# Reading a nanobody interface on a CBS domain protein

The starting design is a nanobody (VHH) that sits against strands and loops of a CBS domain-containing protein from Lacimicrobium, using all three CDR loops and part of its framework. Structures and outcomes here are computed, not measured, and may be mistaken.

Target sequence: MLVKDMKLHLAVHYVNGSDNTQTARALMRRHRIGALLVVDSEKSPTGIITSHDLLEVDDFVCTPVSLHASSPLITVTPDDSIRRVSELMMKQHCHHLVVVSGSEVTGMLSSLDIVNFYLQAYSTE

Starting nanobody: QVKLQESGGGLVQPGESLTLSCAVSVRIDNFNLLGWYRQAPGKQREMVASIFMKTDLNYLDSVKGRFTVSRDNTKNTVKLQMNSLKPEDTAIYYCNAARFVGGRFVKYWGQGTQVTVSS

A model of the two together, with the target as the first chain:
Amino acid sequence: MLVKDMKLHLAVHYVNGSDNTQTARALMRRHRIGALLVVDSEKSPTGIITSHDLLEVDDFVCTPVSLHASSPLITVTPDDSIRRVSELMMKQHCHHLVVVSGSEVTGMLSSLDIVNFYLQAYSTE
Amino acid sequence: QVKLQESGGGLVQPGESLTLSCAVSVRIDNFNLLGWYRQAPGKQREMVASIFMKTDLNYLDSVKGRFTVSRDNTKNTVKLQMNSLKPEDTAIYYCNAARFVGGRFVKYWGQGTQVTVSS
């Protein structure tokens, strides 16, 4: 079973590391998502910020995203096995990865997406 | 090896227009970032316009409404249409492209083309 078999329908949303965490929170709420790609001022992907990371923030207006985002960015491909991706998440203690197809960012994968895929794949309904 | 070649720079009067073009030596349809940066003397390089993840167009605030970035995947070119040019737009303009190679986000730069707007 491969990442491409999961039929993910993800737009990848992003925020600048220099943006405040209020902006990140607003984007997560607007799009009903738990994670954003973080980029620098030159649009280089640098990491991921999650809703869980925002729990550590005292002052959302004054705190930049870069202070709470996780780095470096961990990537996988659509041809990676779901087992390998799951092992990578466990080894790196992370719940989100960026999917890169060829040279292009095509999605973001969560541990919950893996759980949902297995539930759908083994459903008797 | 990816190579970027800018053209179209020059000396113009305020209010005039220029079109910058960037020829890319490989197919550009899978690049995550295509765009233009500029650097004026004594200043840091700044992003002027970019196409991020195919459809997300970004512009420096001071050029919004005057500059338009576009790409032609068939000709492997990136263009910057610069209208209503001002003396403060004077800079070396660099074509920029970026994509993942082996899990690393790799950036490519052109040599730059000078744009000078008379004061």

Numbering runs sequentially along each chain rather than following an antibody scheme. The binder's CDR3 lies across target Pro45 and Ser103, CDR2 reaches target Tyr14, and framework residues meet target Glu42. Each candidate carries replacements in the binder and is compared with the parent, the best design so far.

## Asn32Gln/Leu33Tyr

In CDR1, Asn32 rests against target Glu104 and Leu33 against target Lys43. What do longer side chains do here?

Prediction: The pair is neutral, and the parent stays. Gln32 adds packing and a backbone hydrogen bond with target Val105, while Tyr33 still meets target Lys43. Binder Phe100 loses target Thr75, so gains and losses may cancel.

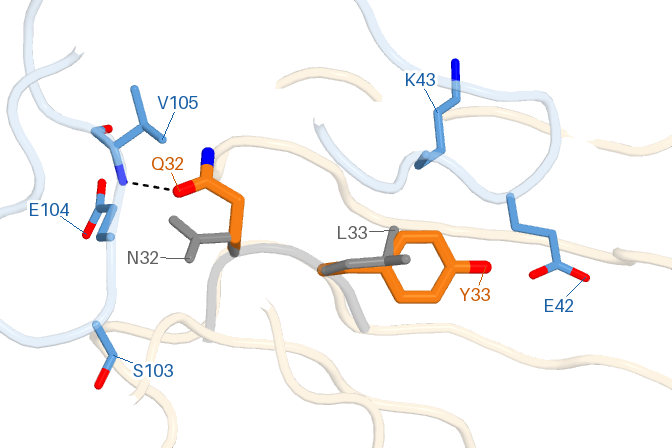
Asn32Gln/Leu33Tyr near target Lys43, Glu104 and Val105, with old side chains gray, new ones orange and target residues blue. Here and below, any dashes link polar atoms that lie close in one sampled model; the discussion ignores those that don't recur across predictions.

## Asn32His/Arg99Leu

Asn32 contacts target Glu104, and Arg99 in CDR3 lies against target Ser103. How do histidine and leucine compare?

Prediction: This candidate is inferior by the score. It has no reliable modelled pose, so neither replacement can be singled out.

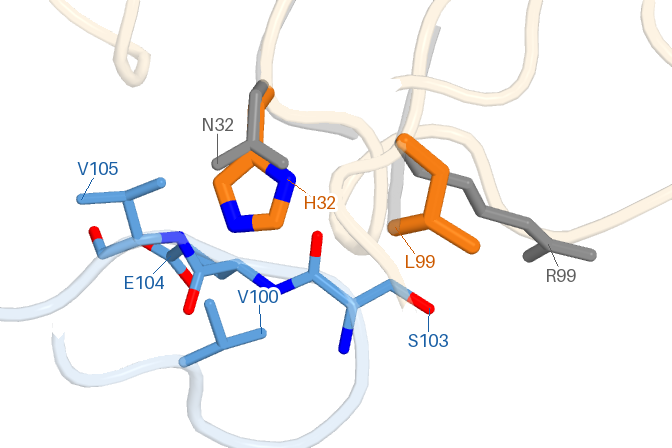
Asn32His/Arg99Leu laid onto the parent's pose, near target Ser103 and Glu104.

## Arg99His/Phe100Gln

Beside Arg99 and its contact with target Ser103, binder Phe100 covers target Pro45, Leu73, Thr75, Val100, Ser103 and Val105, and hydrogen-bonds to that serine. What follows from changing both?

Prediction: The change is deleterious, and the binder's placement becomes uncertain. Glutamine probably suits this largely nonpolar patch poorly, though His99 may share the blame.

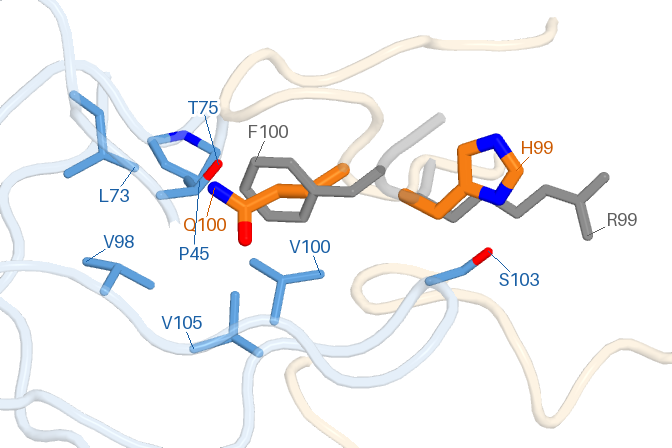
Arg99His/Phe100Gln laid onto the parent's pose, near target Pro45, Val100, Ser103 and Val105.

## Phe31Trp/Asn58Thr

Phe31 in CDR1 has no consistent target contact, and Asn58 in CDR2 only grazes target Tyr14 and Lys43. Do such peripheral positions matter?

Prediction: The pair is beneficial and becomes the parent. Thr58 hydrogen-bonds to target Lys43, while Trp31 just brushes target Ser103. The backbone of binder Asn30 gains a bond to that serine as Phe100 loses one, and binder Met47 reaches target Glu42. The threonine hydroxyl is a plausible contributor, but the replacements are not separated.

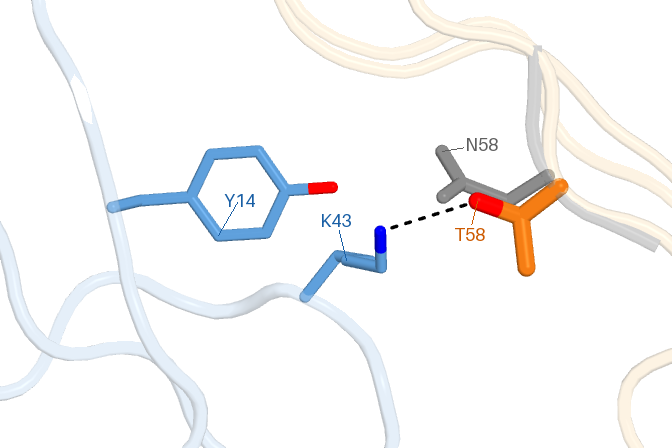
Asn58Thr with target Tyr14 and Lys43.

## Asn32Leu/Thr58Asn

Asn32 sits against target Glu104, and Thr58 bonds to target Lys43. What happens with leucine at the first position and asparagine back at the second?

Prediction: The result is neutral, so the parent is kept. Leu32 contacts target Pro45 and Val105, while Asn58 touches target Lys43 without a hydrogen bond. Binder Asn30 and Phe100 lose backbone bonds to target Ser103, and binder Arg45 loses its salt bridge to target Glu42. New packing may offset these losses.

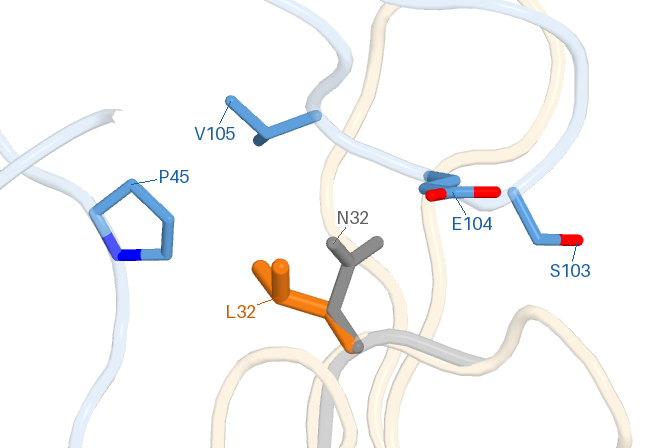
Asn32Leu with target Pro45, Glu104 and Val105.

## Asp56Ile/Gly103Leu

Asp56 in CDR2 lies against target Tyr14 and hydrogen-bonds to it, while Gly103 in CDR3 skims target Thr75. How do hydrophobic replacements fare?

Prediction: They are strongly deleterious, leaving no dependable pose. Isoleucine cannot make aspartate's side-chain hydrogen bond, which may matter, although Leu103 could also contribute.

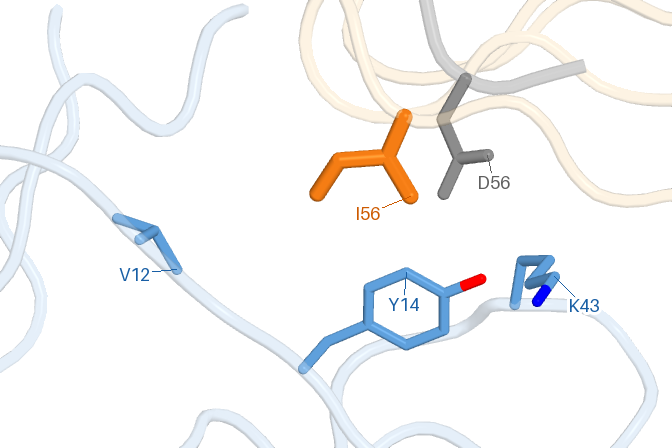
Asp56Ile with target Val12, Tyr14 and Lys43.

## Gly103Arg/Lys107Arg

Gly103 hardly meets target Thr75. Lys107, also in CDR3, forms a salt bridge with target Glu42 and hydrogen-bonds to its backbone and to target Ser44. What does arginine do at both positions?

Prediction: Superior by the score, this candidate is the new parent. Arg107 keeps lysine's interactions and also packs against target Glu42, perhaps because its broad guanidinium group fits this loop better. Arg103 only grazes target Thr75. Elsewhere, binder Asn32 bonds to the backbone of target Val105, binder Arg45 loses its salt bridge, and binder Phe100 leaves target Leu73. Either arginine could contribute.

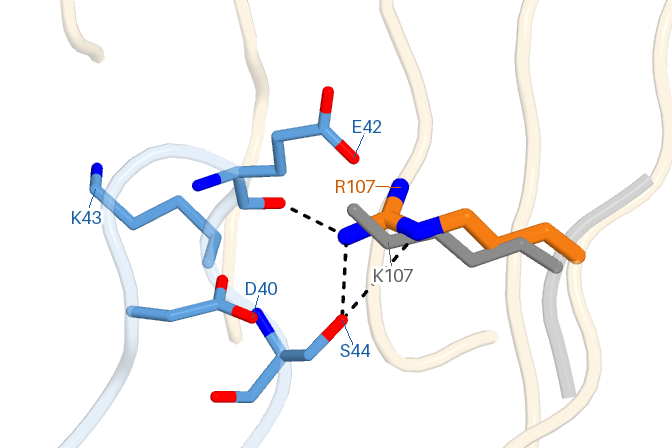
Lys107Arg with target Glu42, Lys43 and Ser44.

## Phe105Trp

Binder Phe105 in CDR3 rests on target Ser44 and Pro45. What difference does a larger ring make?

Prediction: The replacement is neutral and is not carried forward. Trp105 keeps both contacts and hydrogen-bonds to target Ser44, but binder Arg107 loses its packing and salt bridge with target Glu42, possibly an even trade.

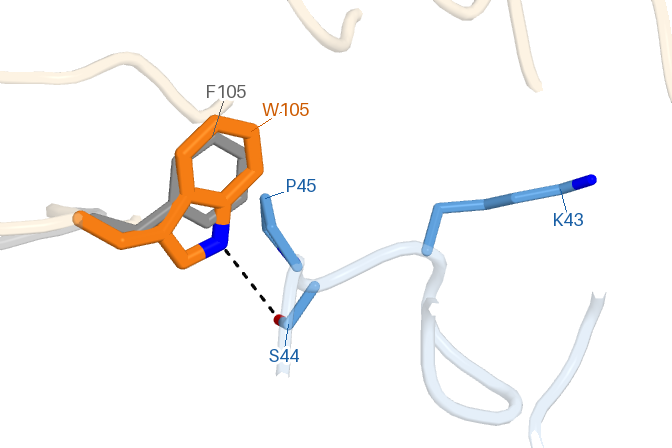
Phe105Trp with target Ser44 and Pro45.

## Asn30Gln/Arg107Leu

Asn30 in CDR1 bonds through its backbone to target Ser103, and Arg107 engages target Glu42 and Ser44. How do glutamine and leucine serve?

Prediction: The candidate is far inferior by the score and has no trustworthy pose. Leucine offers neither charge nor side-chain hydrogen bonds, making it the likelier cause, though Gln30 is not ruled out.

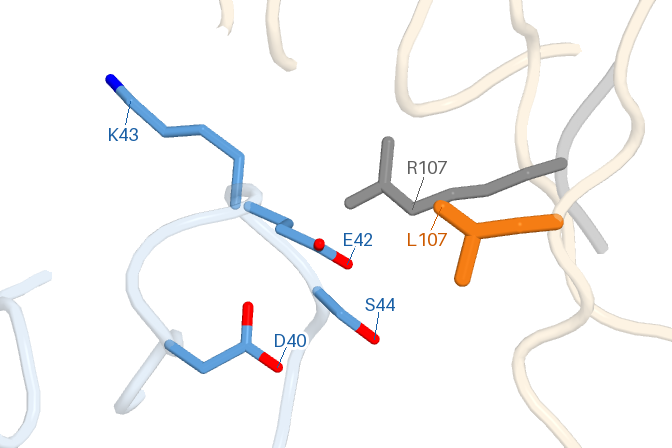
Arg107Leu with target Glu42, Lys43 and Ser44.

## Arg103Tyr

Binder Arg103 makes only glancing contact with target Thr75. What would an aromatic ring change?

Prediction: Tyrosine is deleterious, even though it packs against target Thr75. The contacts do not explain this, but losing a positive charge near target Asp80 might.

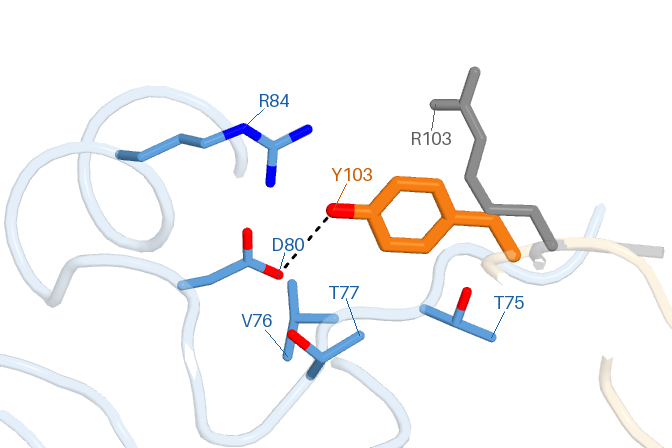
Arg103Tyr with target Thr75, Thr77 and Asp80.

## Phe100Leu

Binder Phe100 covers target Pro45, Val100, Ser103 and Val105 and shares a backbone hydrogen bond with the serine. Is leucine interchangeable with it?

Prediction: Leucine is strongly deleterious, and no convincing pose emerges. Together with the glutamine candidate, this suggests that the patch needs a broad, flat ring, and that hydrophobicity alone is not enough.

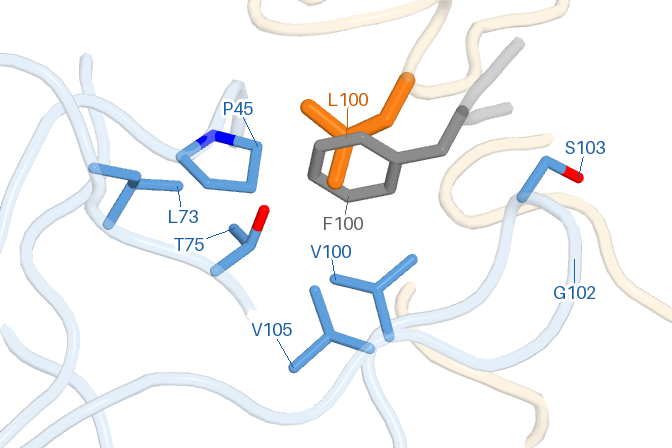
Phe100Leu with target Pro45, Val100, Ser103 and Val105.

## Asn30His/Lys54Tyr

The Asn30 backbone bonds to target Ser103, and Lys54 in CDR2 forms a salt bridge with target Glu104. What comes of placing rings at both positions?

Prediction: The pair is inferior by the score. His30 keeps the backbone bond and adds a hydrogen bond to target Glu104, which Tyr54 scarcely reaches. The lost charge pair may outweigh the new bond.

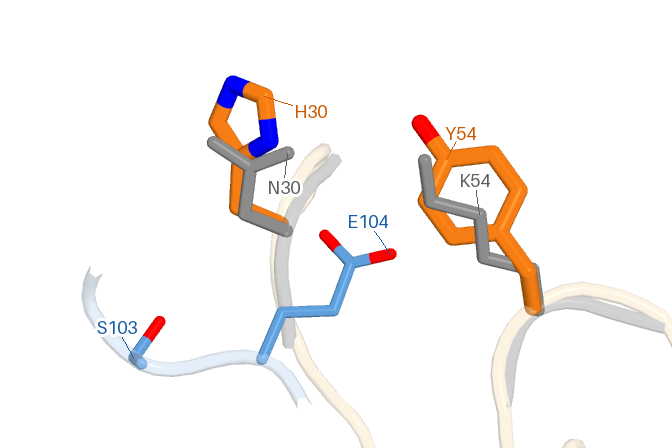
Asn30His/Lys54Tyr with target Ser103 and Glu104.

## Thr58Asn/Arg107Lys

Thr58 bonds to target Lys43, and Arg107 engages target Glu42 and Ser44. What happens when both return to their starting identities?

Prediction: The double reversion is strongly deleterious. Asn58 touches target Lys43 without the hydrogen bond, yet Lys107 retains arginine's interactions, and binder Arg103 even gains a bond to the backbone of target Thr75. The contacts do not account for so large a drop, but it suggests that at least one of Thr58 and Arg107 matters.

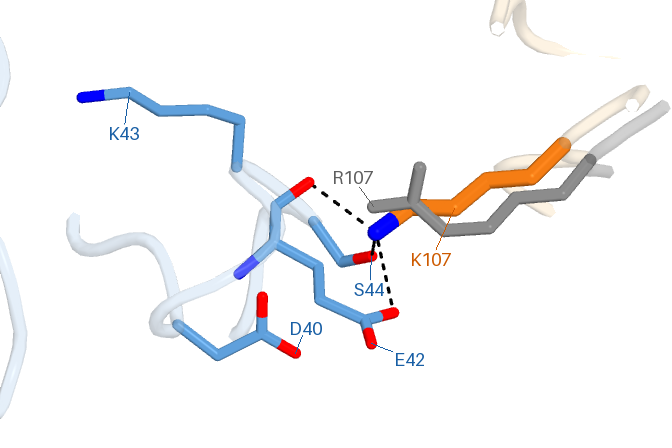
Arg107Lys with target Glu42, Lys43 and Ser44.

## Arg107Ser

Arg107 pairs its charge with target Glu42 and hydrogen-bonds to that residue's backbone and to target Ser44. How does a small polar residue compare?

Prediction: By the score, serine is far inferior. It makes no lasting target contact, and a restored salt bridge from binder Arg45 to target Glu42 does not compensate. Reach and positive charge both appear important here.

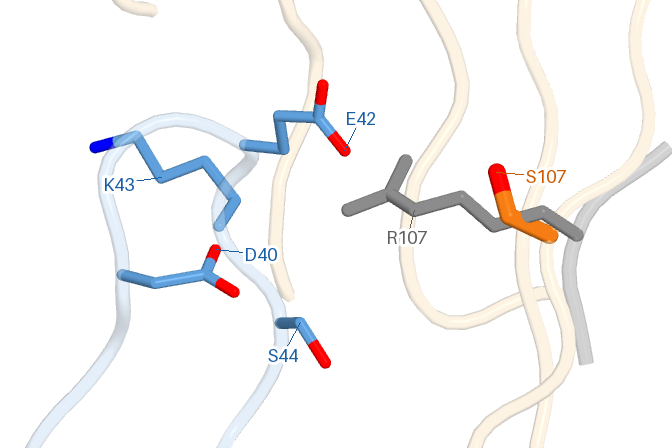
Arg107Ser with target Glu42, Lys43 and Ser44.

## Arg99Phe

Arg99 touches only target Ser103. What does phenylalanine make of this position?

Prediction: The effect is strongly deleterious, and the pose is unresolved. So modest a contact does not explain the loss. Arginine may support the shape of CDR3 or complement nearby acidic residues, which would also fit the leucine and histidine candidates.

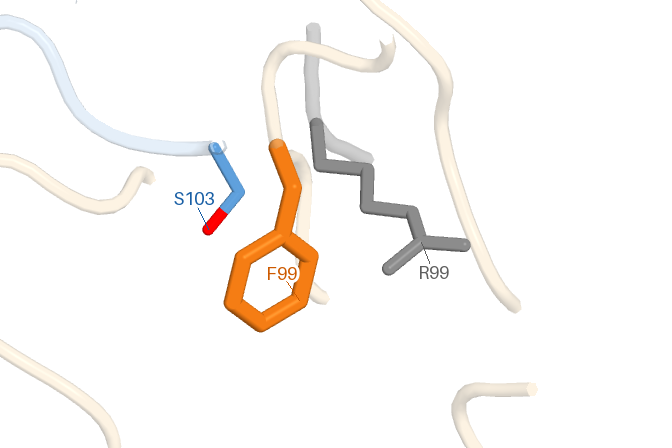
Arg99Phe with target Ser103.

## Asn32Leu

Asn32 lies against target Glu104 and bonds to the backbone of target Val105. What does leucine do on its own in this parent?

Prediction: It is beneficial and is carried forward. Leu32 settles against target Pro45 and Val105, probably extending the nonpolar cover beside binder Phe100. The gain comes although binder Asn30 loses its bond to target Ser103, Met53 its contact with target Val105, and Arg107 its salt bridge. Thr58Asn may have masked this benefit earlier, though that parent also differed.

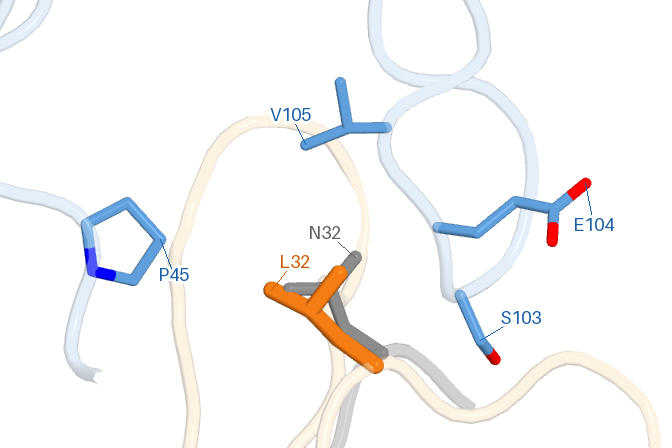
Asn32Leu with target Pro45, Glu104 and Val105.

## The resulting design

The best design carries Phe31Trp/Asn32Leu/Asn58Thr/Gly103Arg/Lys107Arg. It is far superior to the start by the score, with a moderately confident predicted interface. In this model, binder Arg103 rests on target Thr77 and forms a salt bridge with target Asp80.

Final nanobody: QVKLQESGGGLVQPGESLTLSCAVSVRIDNWLLLGWYRQAPGKQREMVASIFMKTDLTYLDSVKGRFTVSRDNTKNTVKLQMNSLKPEDTAIYYCNAARFVGRRFVRYWGQGTQVTVSS

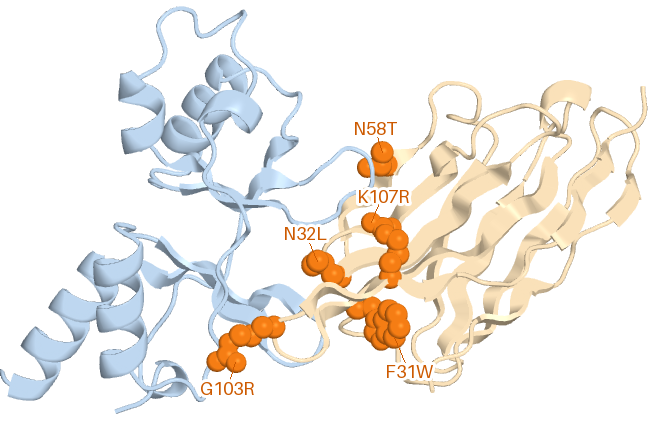
The whole final complex, with the target pale blue, the binder pale orange and side chains that differ from the start as orange spheres.

## What this target wants from a binder

The predictions favor nonpolar cover over target Pro45, Val100 and Val105, supplied by the ring of binder Phe100 with Leu32 beside it. Binder position 105 accepts either phenylalanine or tryptophan over target Ser44 and Pro45.

Around that patch, they favor a long, positive side chain at binder position 107, probably arginine, facing target Glu42 and Ser44, along with arginines at binder positions 99 and 103. Paired replacements give weaker support for binder Thr58 bonding to target Lys43, Lys54 pairing with target Glu104, and Asp56 bonding to target Tyr14. Binder Phe52 also packs near that tyrosine but is untested.

The predictions discourage replacing the ring at binder position 100, putting a short or uncharged residue at 107, or trading the arginines at 99 and 103 for aromatic residues. An added hydrogen bond is not enough to expect tighter binding, since several candidates gain one without improving.